Side-chain preferences of a minibinder for 8-oxo-dGTP diphosphatase

The surface that the binder covers is a largely nonpolar stretch of strands, bordered by a proline-rich loop near the N-terminus and by an arginine at the start of a helix. It belongs to 8-oxo-dGTP diphosphatase from Gammaproteobacteria. All structures and outcomes here are computed predictions, and none has been tested in the laboratory.

Target sequence: MPNTEAKVPLPVHVVAGVIRHPENSSRLFFTRRQKGQHLQDLWEFPGGKVESGESRFQALQRELKEEIGIQVHSALPFQSLVHHYEDKIIFLDVWEIKLFSGRAYGREGQEIAWVNLDELNLYTFPEADLPILKSLLAENGSIE

The starting design is a helical minibinder of 64 residues: MEKTLEEFLESDDFKFLVKTMGIFAELGADEEGRRFMKDYVADFGIDFDEHADEIIEEIRRRLQ

Predicted starting complex, target first:
């Protein structure tokens, strides 16, 4: 009996935004994955797939407008990584949002949270996000 | 975000690009990989078509 799968799907290129609260830079913005989605009930940085013909920054602007209602004016690459799930490969490009307008909310009905860095352990995140969280914690924990 | 080519080739961004190119090569998806590479470097102000030989050679060196 044939059991050979001909081809692994192409990697999925995802952009995501680290958003610090304008009045408290130790608070980071997350959305909760909705029921019926892959990795449901986990918290994540907002973002989504890069579409054909978009730059990464354009994808970030589009996704954050659609998902959380903000207009991104400026962002810088923060960290990029490759993550292997059982049935797919993710190219994850995380950007830190430096300037935006609007108030972030769950525009698609998703739950949202502004989470203090010292409270991250109260939330569950996908494995792909853990190195990003580690980098953010190290960045803020280097003060004597 | 603009970088000189030299700054880019020494960056963590380039290390990530190298890794992705290895994956595209393993998948036999060379045209998709080339397109990804071109789009990726453009975000740093680098014209891939102008610098292709140097970028590809450095990727190849790091993947060996």
């Amino acid at each position: 009996m044939p059991n050979t799968e001909a081809k692994v799907p192409l990697p999925v290129h995802v952009v995501a935004g680290v958003i610090r609260h304008p009045e408290n830079s130790s608070r980071l913005f997350f959305t909760r994955r909705q029921k019926g989605q892959h990795l449901q009930d986990l918290w994540e940085f907002p973002g989504g797939k890069v579409e054909s013909g978009e730059s990464r920054f354009q994808a970030l602007q589009r996704e954050l407008k659609e998902e959380i209602g903000i207009q991104v004016h400026s962002a810088l690459p923060f960290q990029s990584l490759v993550h292997h799930y059982e049935d797919k490969i993710i190219f994850l490009d995380v950007w830190e949002i430096k300037l935006f307008s609007g108030r972030a909310y769950g525009r698609e009905g998703q739950e949202i949270a502004w989470v203090n860095l010292d409270e991250l352990n109260l939330y569950t995140f996908p494995e792909a996000d853990l190195p990003i969280l580690k980098s953010l914690l190290a960045e803020n924990g280097s003060i004597e | 975000m603009e970088k000189t080519l030299e700054e880019f080739l020494e960056s963590d961004d380039f290390k990530f690009l190298v890794k992705t190119m290895g994956i595209f090569a393993e998948l036999g998806a060379d045209e998709e990989g080339r397109r990804f590479m071109k789009d990726y470097v453009a975000d740093f102000g680098i014209d891939f078509d102008e610098h292709a030989d140097e970028i590809i050679e450095e990727i190849r060196r790091r993947l060996q």

On the binder's second helix, F16, T20, I23 and F24 gather around target F91, while F16, K19 and I23 meet target V82. The third helix brings F36 to target H13 and F91, and Y40 and D43 to target R56. Each design is compared with its parent, the best design up to that point.

The first design combines F24E, L27Y and F36N, and it ranks far worse. In the parent, F24 and F36 both lie against target F91, and L27 rests on target P11. The variant cannot be placed reliably. Trading two aromatic rings for polar groups probably undermines the nonpolar cluster, though the substitutions are not separated here.

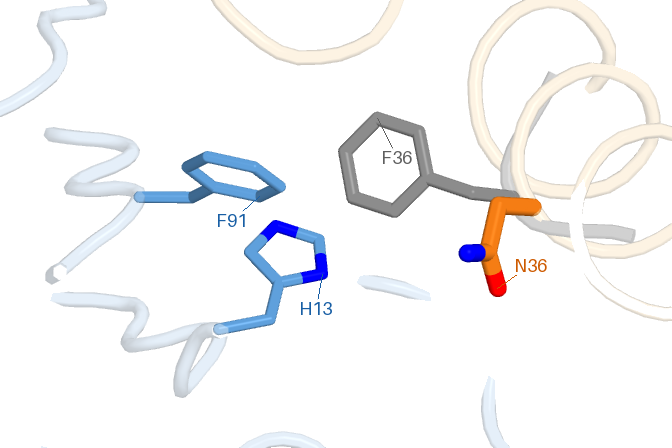
F36N laid onto the parent's pose beside target H13 and F91, with the old side chain gray, the new one orange and target residues blue. Dashes in these pictures mark polar contacts in a single prediction; the discussion ignores those that don't recur across predictions.

With M1W, A29M and E32W, predicted binding is weaker. The parent's M1 sits against target P77 and W95, while E32 contacts target L10 and A29 only grazes it. The new pose is uncertain. Added bulk may fit poorly at these sites, but no single substitution can be blamed.

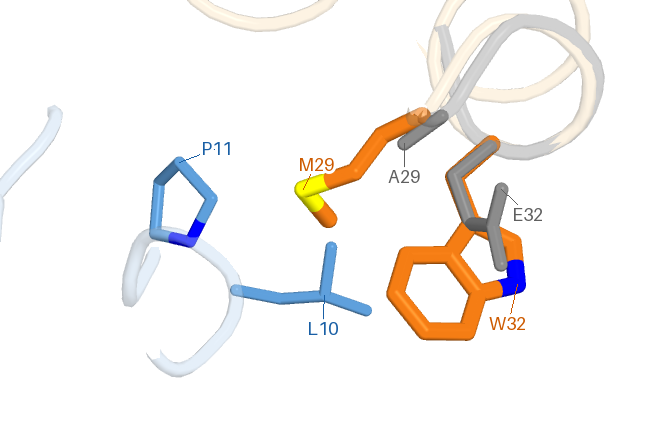
E32W and A29M overlaid on the parent's pose, with target L10 and P11.

Together, L27T, Y40H and F44K are predicted to impair binding severely. The parent has L27 on target P11, Y40 on target R56, and F44 in light contact with target R56 and P77. No dependable pose emerges for the variant. Lost nonpolar surface could contribute, as could a positive charge near the target's arginine.

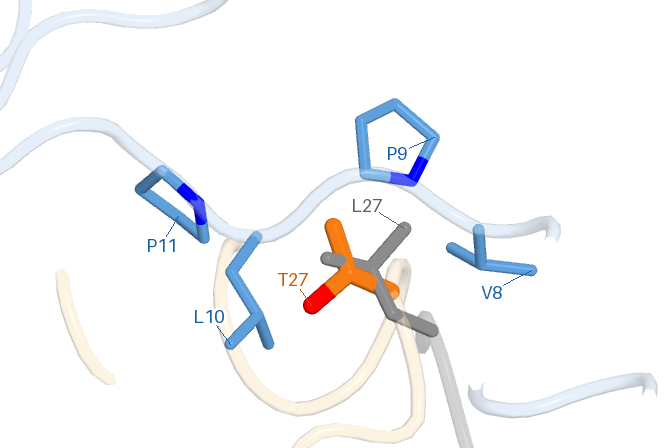
L27T beside target V8, P9, L10 and P11.

T20R alone makes the modelled interaction much weaker. Binder T20 lies against target F91 amid the nonpolar cluster, and with arginine there the binder has no well-defined placement. The site likely has too little room for a long side chain and too little water for a charge.

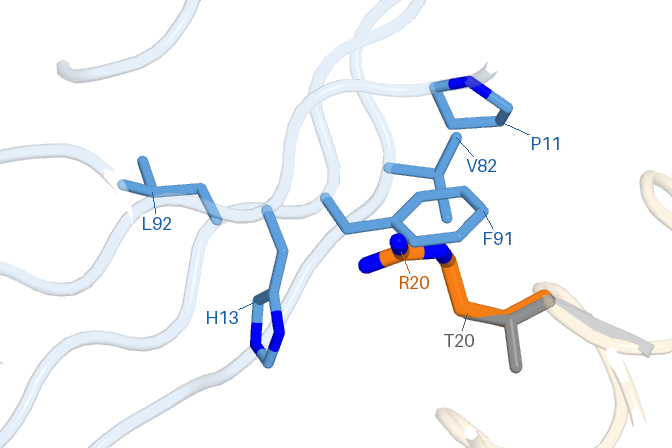
T20R on the parent's pose, among target P11, H13, V82, F91 and L92.

The design with K19E ranks better and becomes the parent. On the second helix, lysine and glutamate both lean on target V82, so the contacts do not explain the gain. Glutamate may keep the hydrocarbon contact while offering a more suitable charge.

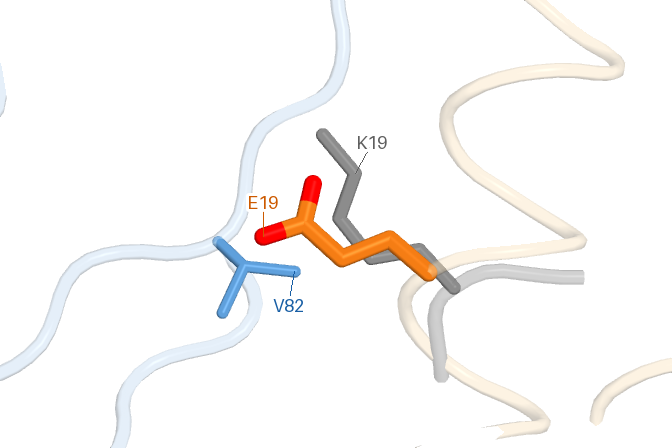
K19E next to target V82.

Y40H leaves predicted binding essentially unchanged and is not kept. Like tyrosine, histidine lies against target R56, and it adds hydrogen bonds to that residue, one from its own backbone. Either flat ring seems to serve, and the added bonds bring no evident advantage. This suggests that the earlier loss with L27T, Y40H and F44K involves the other substitutions.

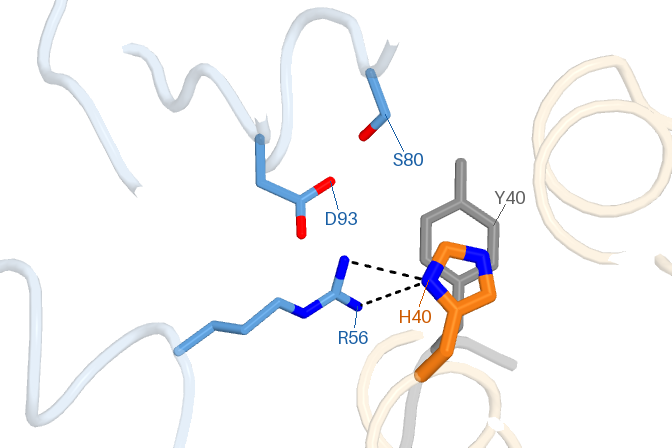
Y40H with target R56, S80 and D93.

After I23L, predicted binding is sharply reduced. The parent's I23 touches target V82, I89 and F91, whereas the leucine variant has no trustworthy pose. The two side chains are equal in size and both nonpolar, so the position of the branch probably matters for fitting against these strands.

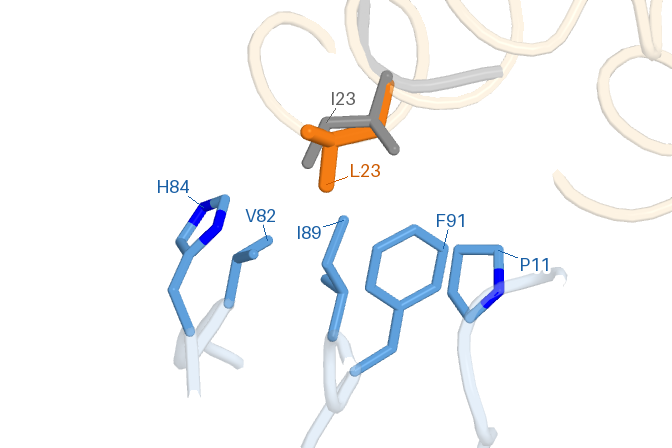
I23L superimposed on the parent's pose, with target P11, V82, H84, I89 and F91.

A design carrying E19S, L27M and D43Y ranks far worse. In the parent, E19 meets target V82, L27 meets target V8 and P11, and D43 forms a salt bridge with target R56. Tyrosine cannot supply that charge pair, which is one plausible cause, but the new contacts are unresolved and any of the three substitutions could contribute.

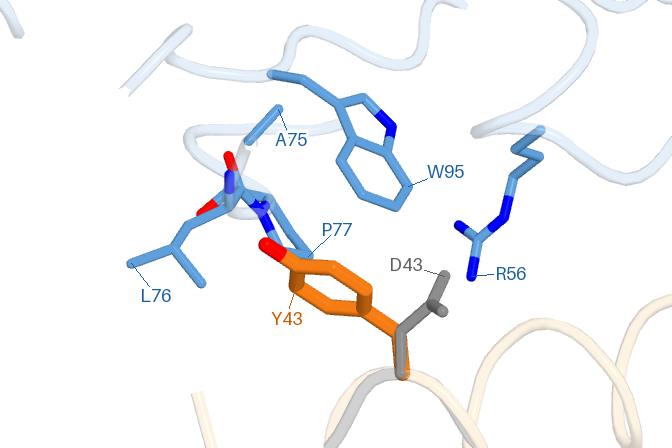
D43Y on the parent's pose, near target R56, A75, L76, P77 and W95.

Y40I gives much weaker predicted binding. It removes the ring that lies against target R56, and the binder's position becomes uncertain. Since histidine is tolerated here, the site appears to prefer a flat ring with a polar group, which suits arginine better than a branched aliphatic chain does.

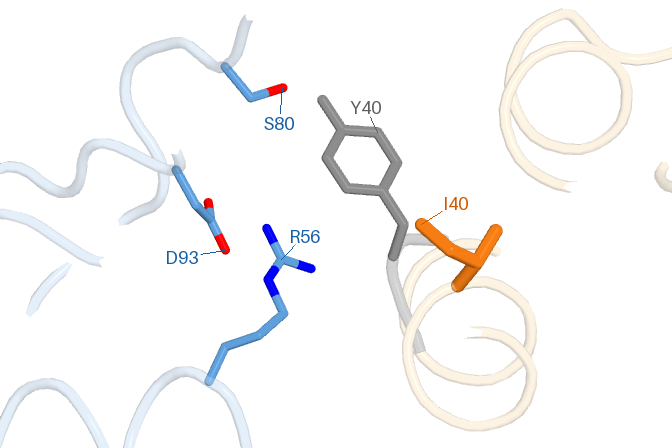
Y40I with target R56, S80 and D93.

With E19D, the modelled interaction gets far weaker. The parent's glutamate reaches target V82, while the aspartate variant yields no reliable arrangement. Negative charge is evidently not enough. The shorter chain may lack the reach, and aspartate is also less favorable within a helix.

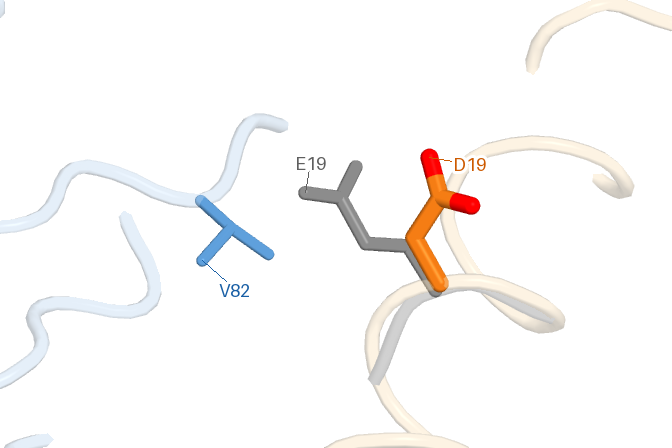
E19D overlaid on the parent's pose beside target V82.

F36N, now on its own, greatly reduces predicted binding. Phenylalanine on the third helix spans target H13 and F91, and with asparagine the complex is poorly defined. A small polar amide probably cannot replace that broad ring. This substitution could by itself account for the first design's result.

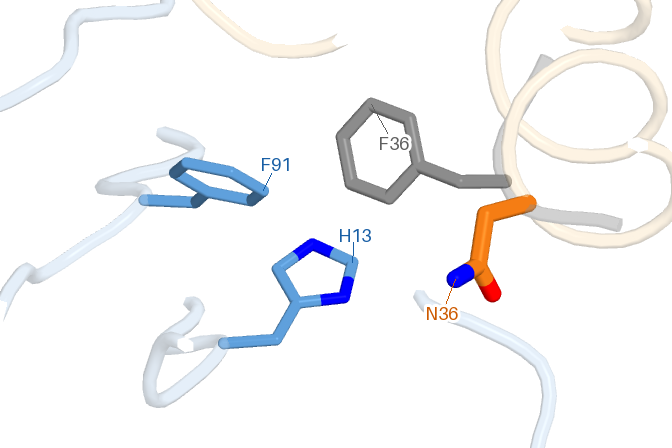
F36N as a single substitution on the parent's pose, with target H13 and F91.

F24Y is predicted to improve binding and is carried forward alongside K19E. Tyrosine keeps the ring contact with target F91 and also reaches target P11. The slightly longer side chain seems to bridge the strands and the neighboring loop without giving up aromatic packing.

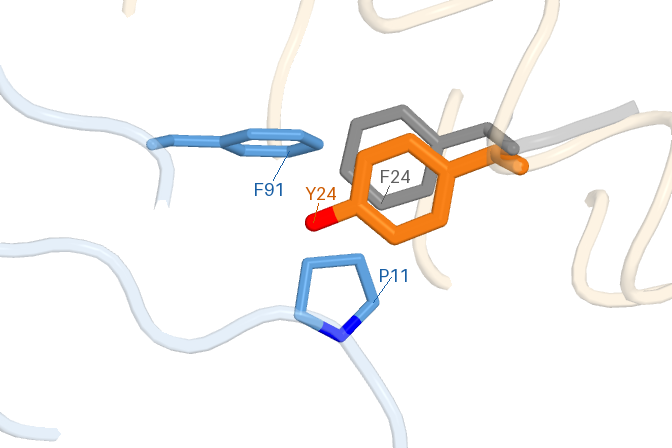
F24Y beside target P11 and F91.

T20R, repeated on this new parent, again ranks far worse. Where threonine rests on target F91, arginine leaves the binder without a credible pose. The tyrosine one helical turn away apparently does nothing to accommodate it.

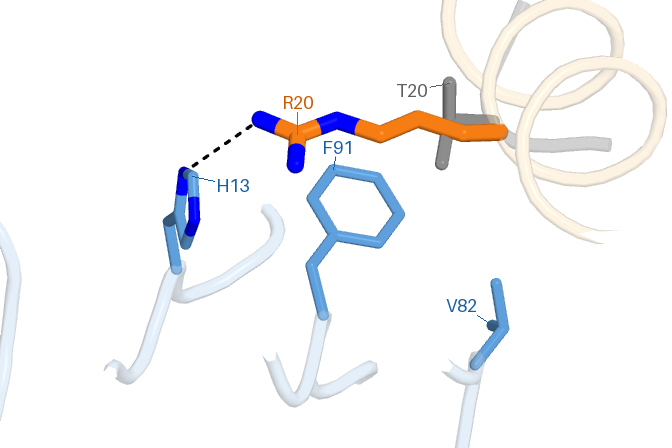
T20R with target H13, V82 and F91.

Combining T20A, R35Q and E57A makes the modelled interaction stronger, and all three enter the parent. A20 keeps the contact with target F91, and binder Y40 gains a hydrogen bond to target S80. Binder positions 35 and 57, on the third and fourth helices, have no lasting target contact before or after. A small, helix-favoring alanine plausibly suits the cluster, but the credit belongs to the set.

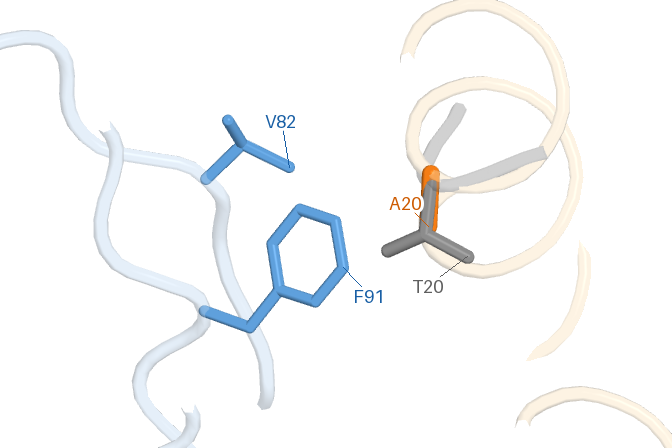
T20A beside target V82 and F91.

For E19Q, predicted binding is reduced. Glutamine only brushes target V82, where glutamate sits firmly against it. Their lengths are similar, so together with the lysine and aspartate results this suggests that both reach and negative charge matter, although the contacts reveal no charged partner.

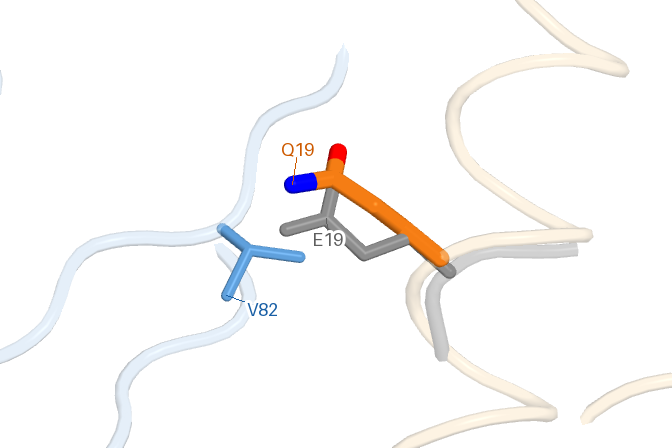
E19Q next to target V82.

The F36W design ranks far worse. Tryptophan keeps target F91 but leaves target H13 for P11, packing against it and hydrogen bonding to its backbone. The whole binder shifts: M21 gains contact with target P11, and I23 and Y24 with target V8. Meanwhile binder F16 and I23 lose target V82, and A20 loses target F91. The larger ring appears to draw the binder toward the loop at the expense of more valuable packing on the strands.

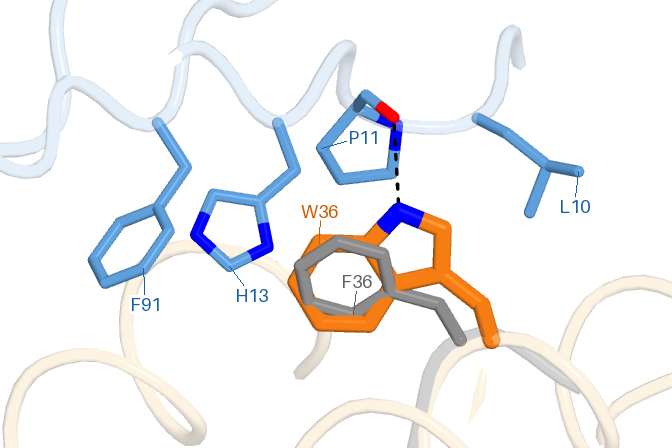
F36W with the parent laid onto the new pose, showing target L10, P11, H13 and F91.

E2K, A20R and K38R together weaken predicted binding greatly. The parent's A20 touches target F91, while E2 and K38 make no persistent target contact. The variant's placement is unresolved. Arginine at position 20 is the likeliest cause, given its earlier results alone.

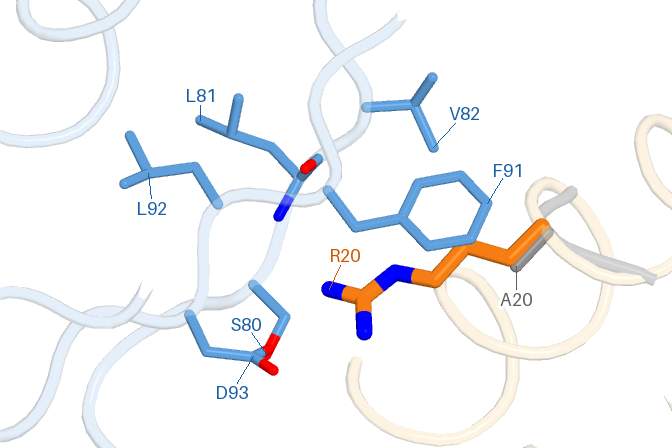
A20R on the parent's pose, with target S80, L81, V82, F91, L92 and D93.

With A42L, predicted binding is much stronger, and the substitution is kept. Alanine at this third-helix position has no consistent target contact, whereas leucine reaches target S55. Binder D39 now lies against target G53 and hydrogen bonds to its backbone, and binder D13 gains a salt bridge with target R56. Binder L27 loses a contact with target L10, and Y40 loses its hydrogen bond to target S80. Leucine seems to extend the interface onto the loop preceding target R56, helping nearby polar groups engage.

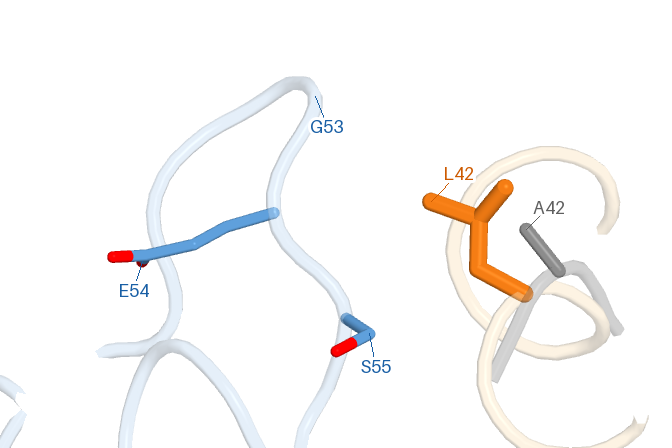
A42L with the parent laid onto the new pose, beside target G53, E54 and S55.

This design is the best overall, carrying K19E, T20A, F24Y, R35Q, A42L and E57A. It ranks far better than the start, and its interface is predicted with confidence.

Final sequence: MEKTLEEFLESDDFKFLVEAMGIYAELGADEEGRQFMKDYVLDFGIDFDEHADEIIAEIRRRLQ

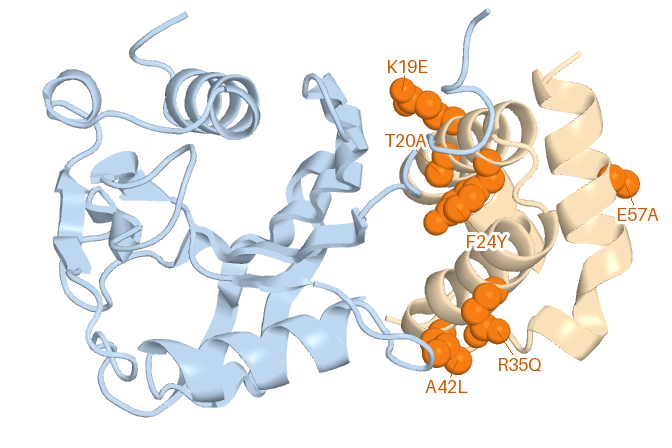
The whole final complex, with the target pale blue, the binder pale orange and side chains that differ from the start as orange spheres.

The predictions favor a closely fitted, mostly nonpolar cluster over target V82, I89 and F91. On the binder, that means phenylalanine at 36, isoleucine at 23, a small residue such as alanine at 20, and a ring at 24, preferably tyrosine. Binder F16 also lies across these strands, though it is never varied. At binder position 19, glutamate is the best of the residues tried.

Around target R56, the favored design has a flat ring, tyrosine or histidine, at binder position 40 and leucine at 42 against target S55. Its D13 and D43 pair with target R56, and D39 bonds to the backbone of target G53, although none of these aspartates is tested alone.

The predictions argue against arginine at binder position 20, leucine at 23, asparagine or tryptophan at 36, isoleucine at 40, and aspartate or glutamine at 19. Even conservative substitutions in the central cluster can be costly, while the largest predicted gain comes from adding a contact at the rim and leaving that cluster intact.